Q: The target is an HTH LysR-type domain-containing protein from the Klebsiella/Raoultella group: MNKSQVEIFMLMVRDGSIHIASQRLGIVPSLITTSVCALENELGFNLITRGRNIRKVTLTEKGHAFYRLAPELLRLLNAIADIRAGIKRPGESSPPGKIISSARENTGRF

The starting binder is a 118-residue nanobody: EVQLVESGGGLVQPGGSLTLSCAASGFTGIPLTMAWYRQAPGKKRELVAGVLSDGSSDYMDSVKGRFTISRDNAKNSVYLQMNSLRAEDTAVYYCAAIPSWRQPGLYWGQGTLVTVSS

Computed backbone of the complex, before any changes:
């Protein structure tokens, strides 16, 4: 399971159609289908139902469950990629205020 | 800023070969997809081939078996090897990249002209 497989799945679901996702992603529909199939094989369960109307994306029950988890999975995969590339956190927001409280309480030198 | 710069276009005879290159810069990570599009005069732009960050690729039917797309994630570069060129392949070729599912807009290069002519 890799980041691109999860991202393709998310965009396919968001667009509701493999054809529309193909246009927006700049990849042919067969690559979208192949990527989703590879993800399903690795997960061990189907994410989408396969019926006569392949133009509309319909999730299985497990597909809905995975779709809810996928944003956090992508966040973690991106964080791992940042570690590999040596990139620090993207913009920090941990406020210095917590540290200020500690500094006020103990100003000792080292 | 994001930049995509194509190179390698030119004039080639039918049956000839040409390699297009595209270097992407300004991305903070590896783009989700990189792709080649083409636009012939008076026609709409069409997808030729795409490649995912994992190296998985596919092609429009009319170029399967003649064109090969590949990418080098370390350089954020994508290549299109074009073999057995035909007059119908004459177009401006555009490199494109999509950074992630959260930012699904395509970033485009300025294009490189490929002319297949006797």

How does it sit on the target?

A: The structures and binding effects described here, however plausible, are computed rather than measured. Numbering runs sequentially along each chain, not by an antibody scheme.

The binder's framework residues A35, Y37 and L47 cover the target's G26–V28 loop. In CDR1, L32 rests against target S4, E7 and I8, while T33 hydrogen-bonds to the backbone of target L25. In CDR2, L52 meets a hydrophobic patch, and D54 and D58 supply hydrogen bonds. In CDR3, I98 touches target L25, and W101 lies against target E7, M10, L11 and L74.

Q: Suppose L52R+W101Y is introduced into the binder. What happens to binding?

A: It probably weakens greatly, and no reliable pose emerges. Arginine brings charge to where L52 meets target I8, I27 and L31, while tyrosine offers less surface than W101. Either could be responsible.

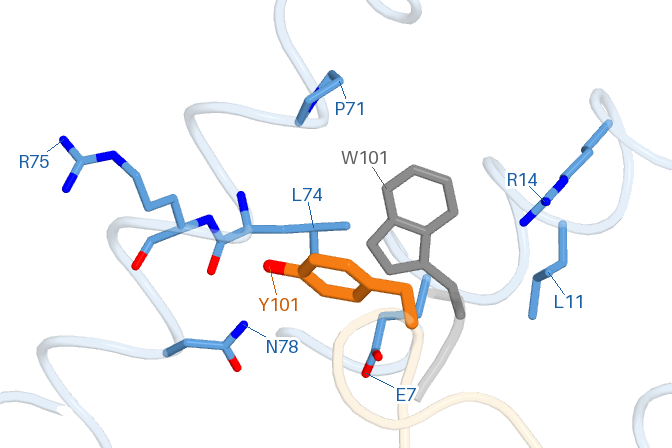
W101Y overlaid on the earlier pose near target E7, L11, R14 and L74, with the old side chain gray, the new one orange and target residues blue. Here and below, any dashes link polar atoms that lie close in one sampled model; the text goes by what most predictions agree on, which may be fewer bonds.

Q: After D58L+L106Q, does binding go down?

A: Yes, predicted binding drops sharply, with no dependable pose. Leucine cannot reproduce D58's hydrogen bond to target S30, and glutamine makes CDR3 position 106, beside target R24, polar. Their effects cannot be separated.

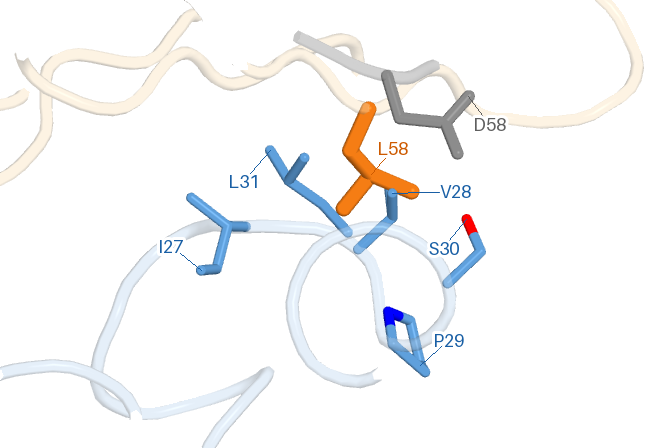
D58L overlaid near target V28, S30 and L31.

Q: Does G50W retain, exceed or fall short of the starting design's binding?

A: It is predicted to fall far short, and cannot be placed reliably. G50 in CDR2 just grazes target G26, I27 and L31, so there is probably no room for an indole ring.

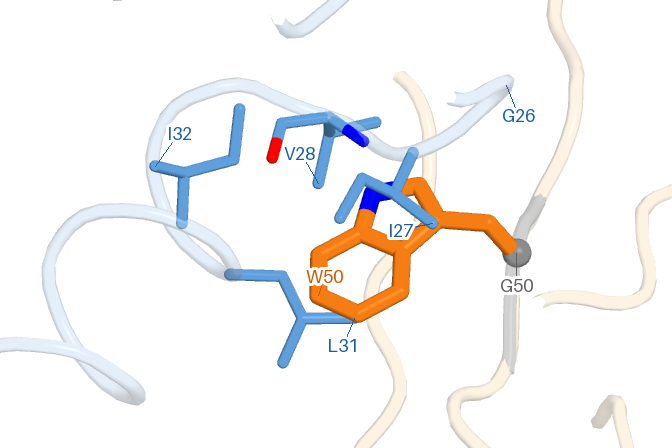
G50W overlaid near target G26, I27 and L31.

Q: Suppose the mutant is G50W+D54S. What happens then?

A: Binding probably weakens greatly, again without a trustworthy pose. The binder's D54 hydrogen-bonds to target N2 and S4, but replacing it need not be the cause, since G50W alone does comparable damage.

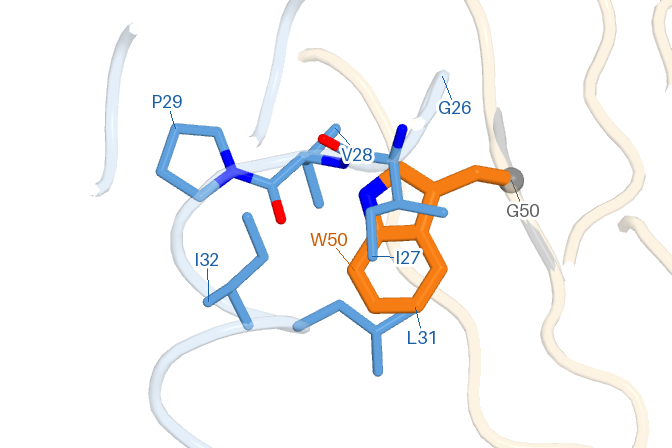
G50W from the double mutant, overlaid near target G26 through P29.

Q: Does L106W lower binding?

A: Yes, it is expected to. The binder's L106 only skims target R24, and tryptophan may be too bulky there, though the mutant's placement is too uncertain to tell.

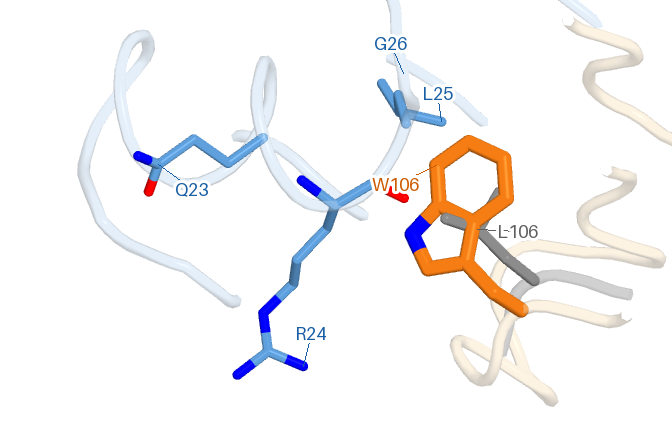
L106W beside target Q23 through G26.

Q: How does G50L compare with the best design so far?

A: It falls far short in the prediction, with no convincing pose. Like tryptophan, leucine probably crowds the target loop that glycine accommodates. The starting design stays.

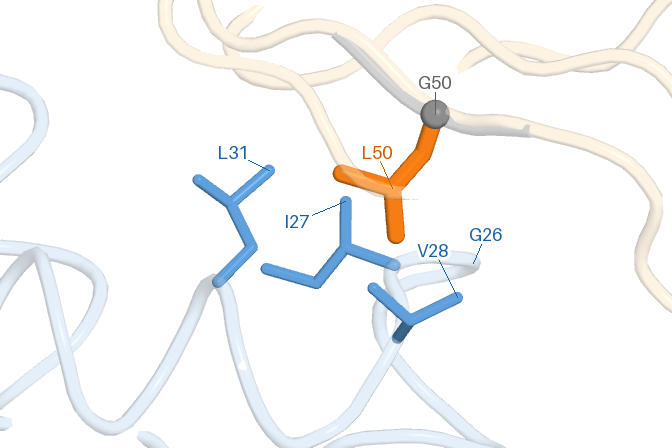
G50L overlaid near target G26, I27, V28 and L31.

Q: What would Y59E do to binding?

A: It would likely improve it. Either residue at this CDR2 position only brushes target V28, so local contacts do not explain the gain. Elsewhere, binder Y37 gains a hydrogen bond to the backbone of target G26, while binder M60 and P104 settle against target P29 and R14, respectively. Y59E is carried forward.

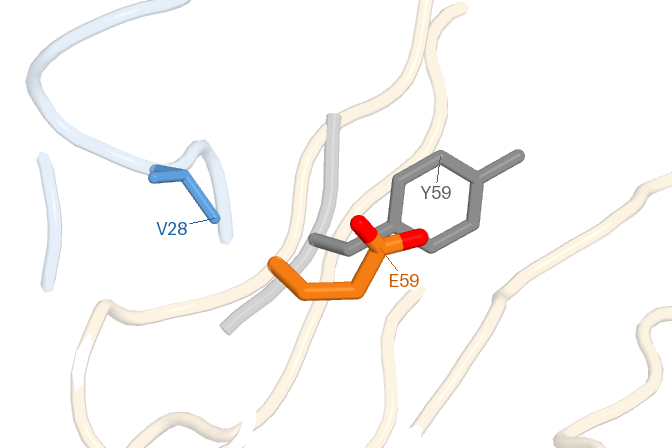
Y59E beside target V28.

Q: With G50S+P104R added, does binding go down?

A: No, predicted binding goes up. Where glycine makes only glancing contact, S50 hydrogen-bonds to the backbone of target G26 and V28 and nestles against I27 and V28. A small hydroxyl group seems well suited to that tight space. In CDR3, P104R trades contact with target L11 and R14 for a light touch on R24. Neither mutation is tested alone, and both are kept.

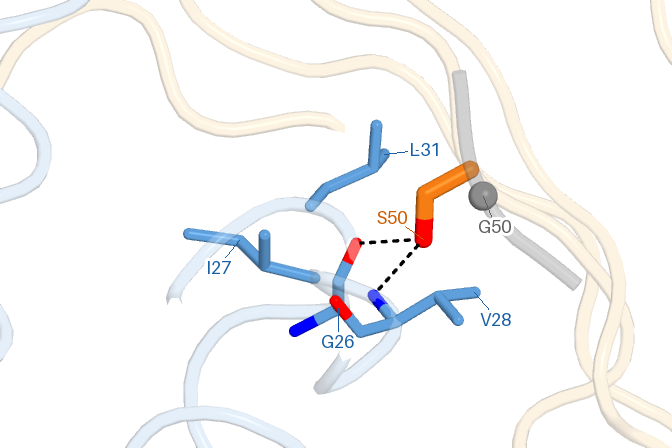
G50S beside target G26, I27, V28 and L31.

Q: Does G29S+S100G match, exceed or trail that design?

A: It roughly matches it in predicted binding. Binder position 29 has no lasting target contact, and position 100 grazes target E7 either way. Binder R104 gains a backbone hydrogen bond to target R24 without evident benefit. Neither mutation is kept.

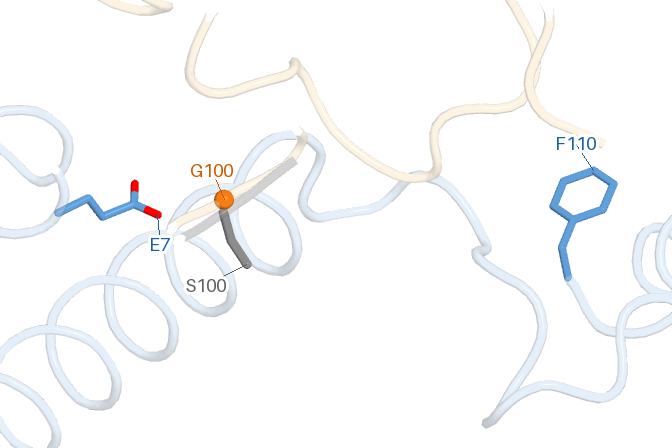
S100G near target E7 and F110.

Q: Suppose D54Y+S56W goes in. What happens?

A: Binding probably weakens. Y54 lies against target N2 and S4, exchanging aspartate's hydrogen bond to N2 for one to target S35. W56 reaches target T34 and A38, whereas serine only brushes L31. New contacts evidently do not guarantee a better fit.

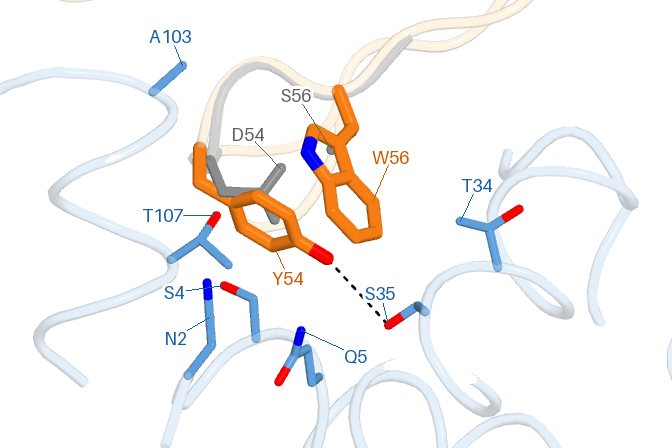
D54Y+S56W near target N2, S4, T34 and S35, with the old binder overlaid on the new pose.

Q: Is binding lower after T33W+L106V?

A: Yes, it is predicted to be much lower, with no reliable pose. In the best design so far, T33 sits against target I27, and L106 against target R24, L25 and G26. Tryptophan may crowd the first site, or the shorter valine may underfill the second.

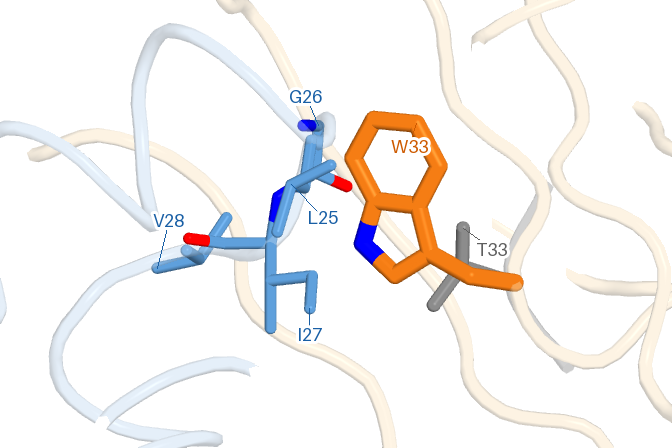
T33W overlaid near target L25 through V28.

Q: Where does L32I+L52H stand against the best design so far?

A: Far below it in computed binding, and its placement is uncertain. Binder L32 and L52 both touch target I8. Isoleucine branches closer to the backbone and histidine adds polarity, so either might disturb this hydrophobic fit.

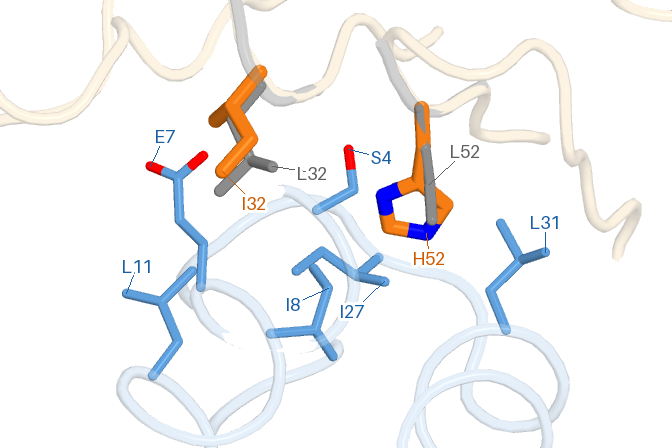
L32I+L52H overlaid near target S4, E7, I8 and L31.

Q: What if D54H is introduced?

A: Binding probably weakens. Aspartate hydrogen-bonds to target N2 and rests on S4, whereas histidine hardly engages either. Binder L32 also loses contact with target I8.

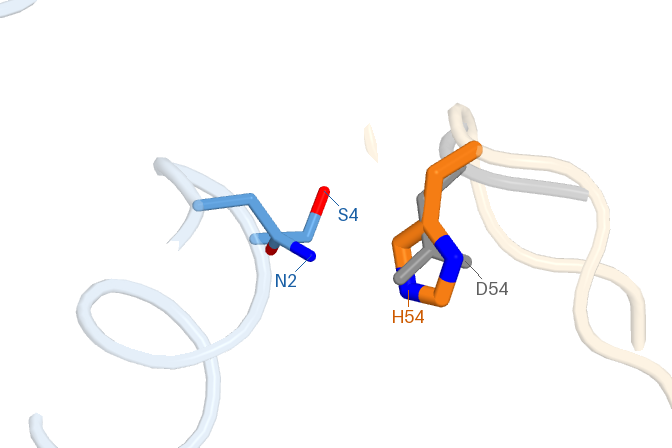
D54H near target N2 and S4, with the old binder overlaid.

Q: Does I98L reduce binding?

A: No, modelled binding rises. Both isomers lean on target L25, but leucine's shape may let the binder seat better. Binder D54 gains a hydrogen bond to target S4, W101 reaches target P71, and R104 makes a backbone hydrogen bond to target R24. I98L is carried forward.

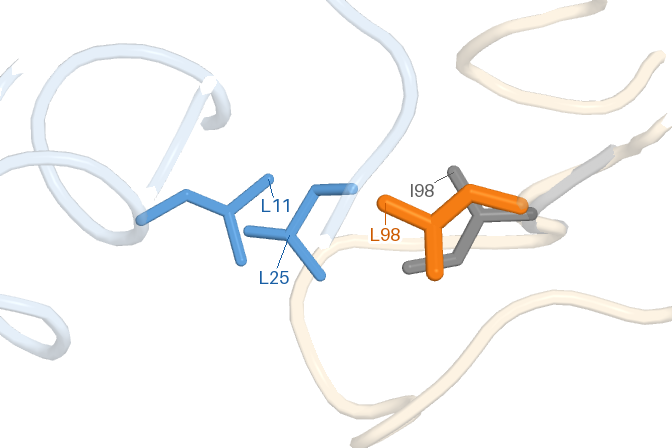
I98L near target L11 and L25, with the old binder overlaid.

Q: Does S57D retain, exceed or fall short of that binding?

A: It is expected to retain it. Serine and aspartate alike only skim target L31, suggesting that this CDR2 position tolerates charge without profiting from it. S57 stays.

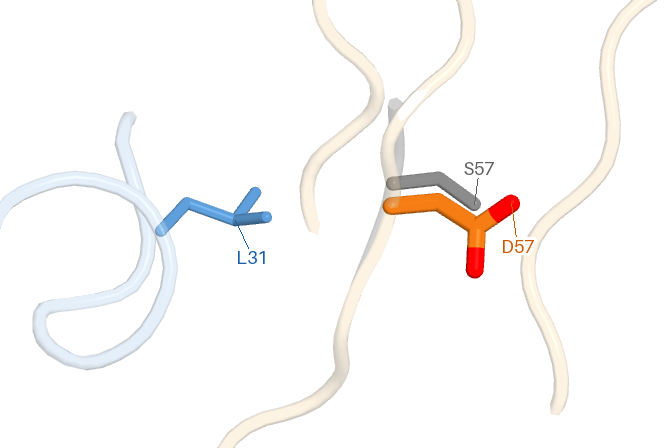
S57D beside target L31.

Q: Suppose the mutation is D58E. What follows?

A: Probably little change in binding. The longer acid keeps contact with target V28 but loses L31 and the hydrogen bond to S30. Binder S53 takes over D54's hydrogen bond to target S4, while binder S50 and W101 lose their packing against target V28 and P71, respectively. The contacts do not explain why this costs so little. D58 stays.

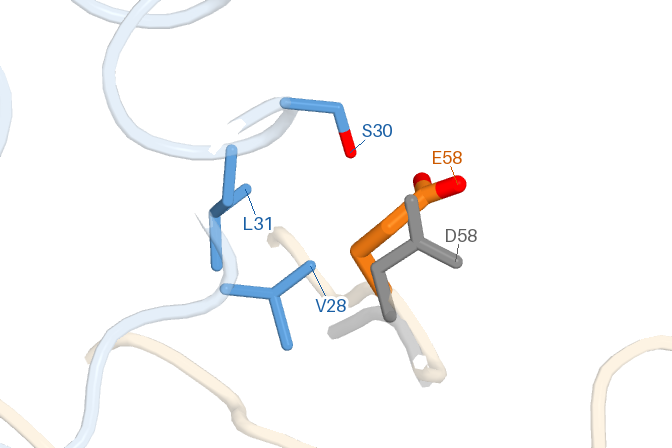
D58E beside target V28, S30 and L31.

Q: After D54A, does binding go down?

A: No, it stays about level in the prediction, although the hydrogen bonds to target N2 and S4 disappear and binder L32 loses target I8. Those contacts therefore seem dispensable, and histidine's penalty here may reflect its bulk. D54 stays.

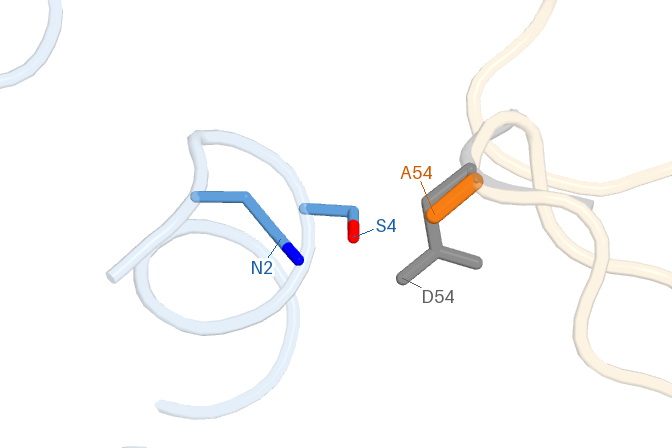
D54A beside target N2 and S4.

Q: Does S50E+G105L match, beat or trail the best design so far?

A: It is predicted to trail by a wide margin, with no dependable pose. Glutamate puts length and charge where S50 bonds to the target loop's backbone, and leucine adds bulk near target R24. Crowding at 50 would fit the tryptophan and leucine results there, but G105L may contribute.

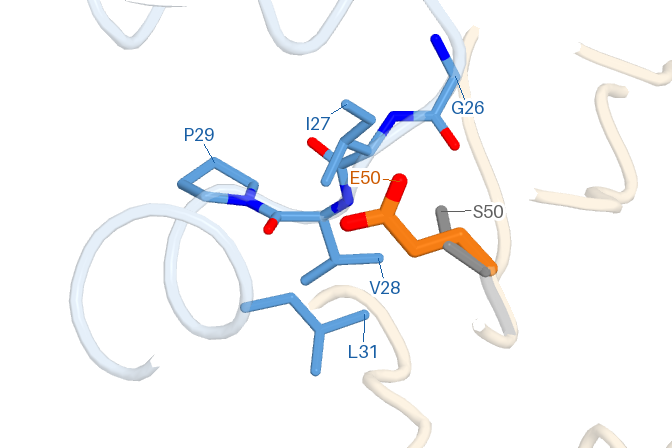
S50E overlaid near target G26 through P29.

Q: What would L106F do?

A: It would probably weaken binding greatly. Phenylalanine keeps leucine's contact with target L25 and adds G26, while binder L52 gains target I27 and W101 gains target K3 and N78. However, W101 loses its backbone hydrogen bond to target E7, and D54 its bonds to target N2 and S4. The ring may nudge the binder out of position, consistent with tryptophan's poor showing here.

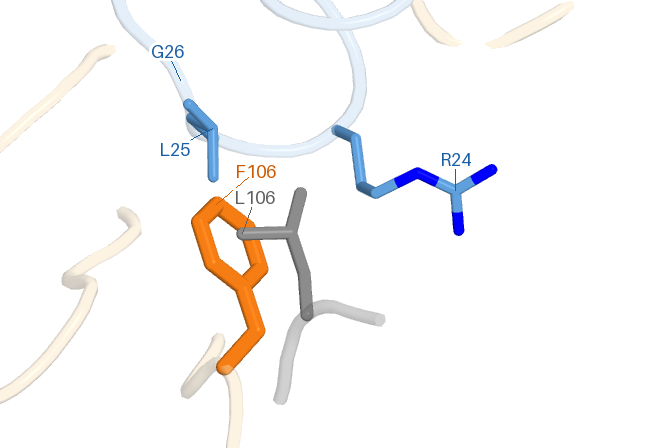
L106F beside target R24, L25 and G26.

Q: Which design ranks highest overall?

A: The one carrying G50S+Y59E+I98L+P104R, which has a confidently modelled interface and is predicted to bind far better than the start: EVQLVESGGGLVQPGGSLTLSCAASGFTGIPLTMAWYRQAPGKKRELVASVLSDGSSDEMDSVKGRFTISRDNAKNSVYLQMNSLRAEDTAVYYCAALPSWRQRGLYWGQGTLVTVSS

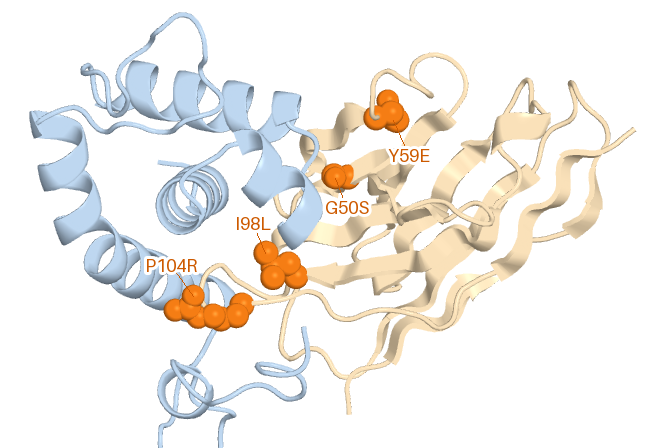
The whole final complex, with the target pale blue, the binder pale orange and side chains that differ from the start as orange spheres.

Q: What does this target want from a binder?

A: The predictions favor a close fit around the target's G26–V28 loop, supplied by binder T33, A35, Y37, L47, M60 and a small, hydrogen-bonding serine at 50. They favor leucines at 98 and 106 against target L25. Leucines at 32 and 52 cover target I8, and W101 spans target E7, M10, L11, P71 and L74, though evidence for these side chains comes only from paired mutations.

Glutamate is preferred at binder position 59 for unclear reasons. R104 is supported only alongside S50, and sits near the like charge of target R14. Position 54 accepts aspartate or alanine, and 58 either acid. The predictions argue against large side chains at 50, aromatic rings at 106, histidine at 54 and, less certainly, polar or charged residues at 52.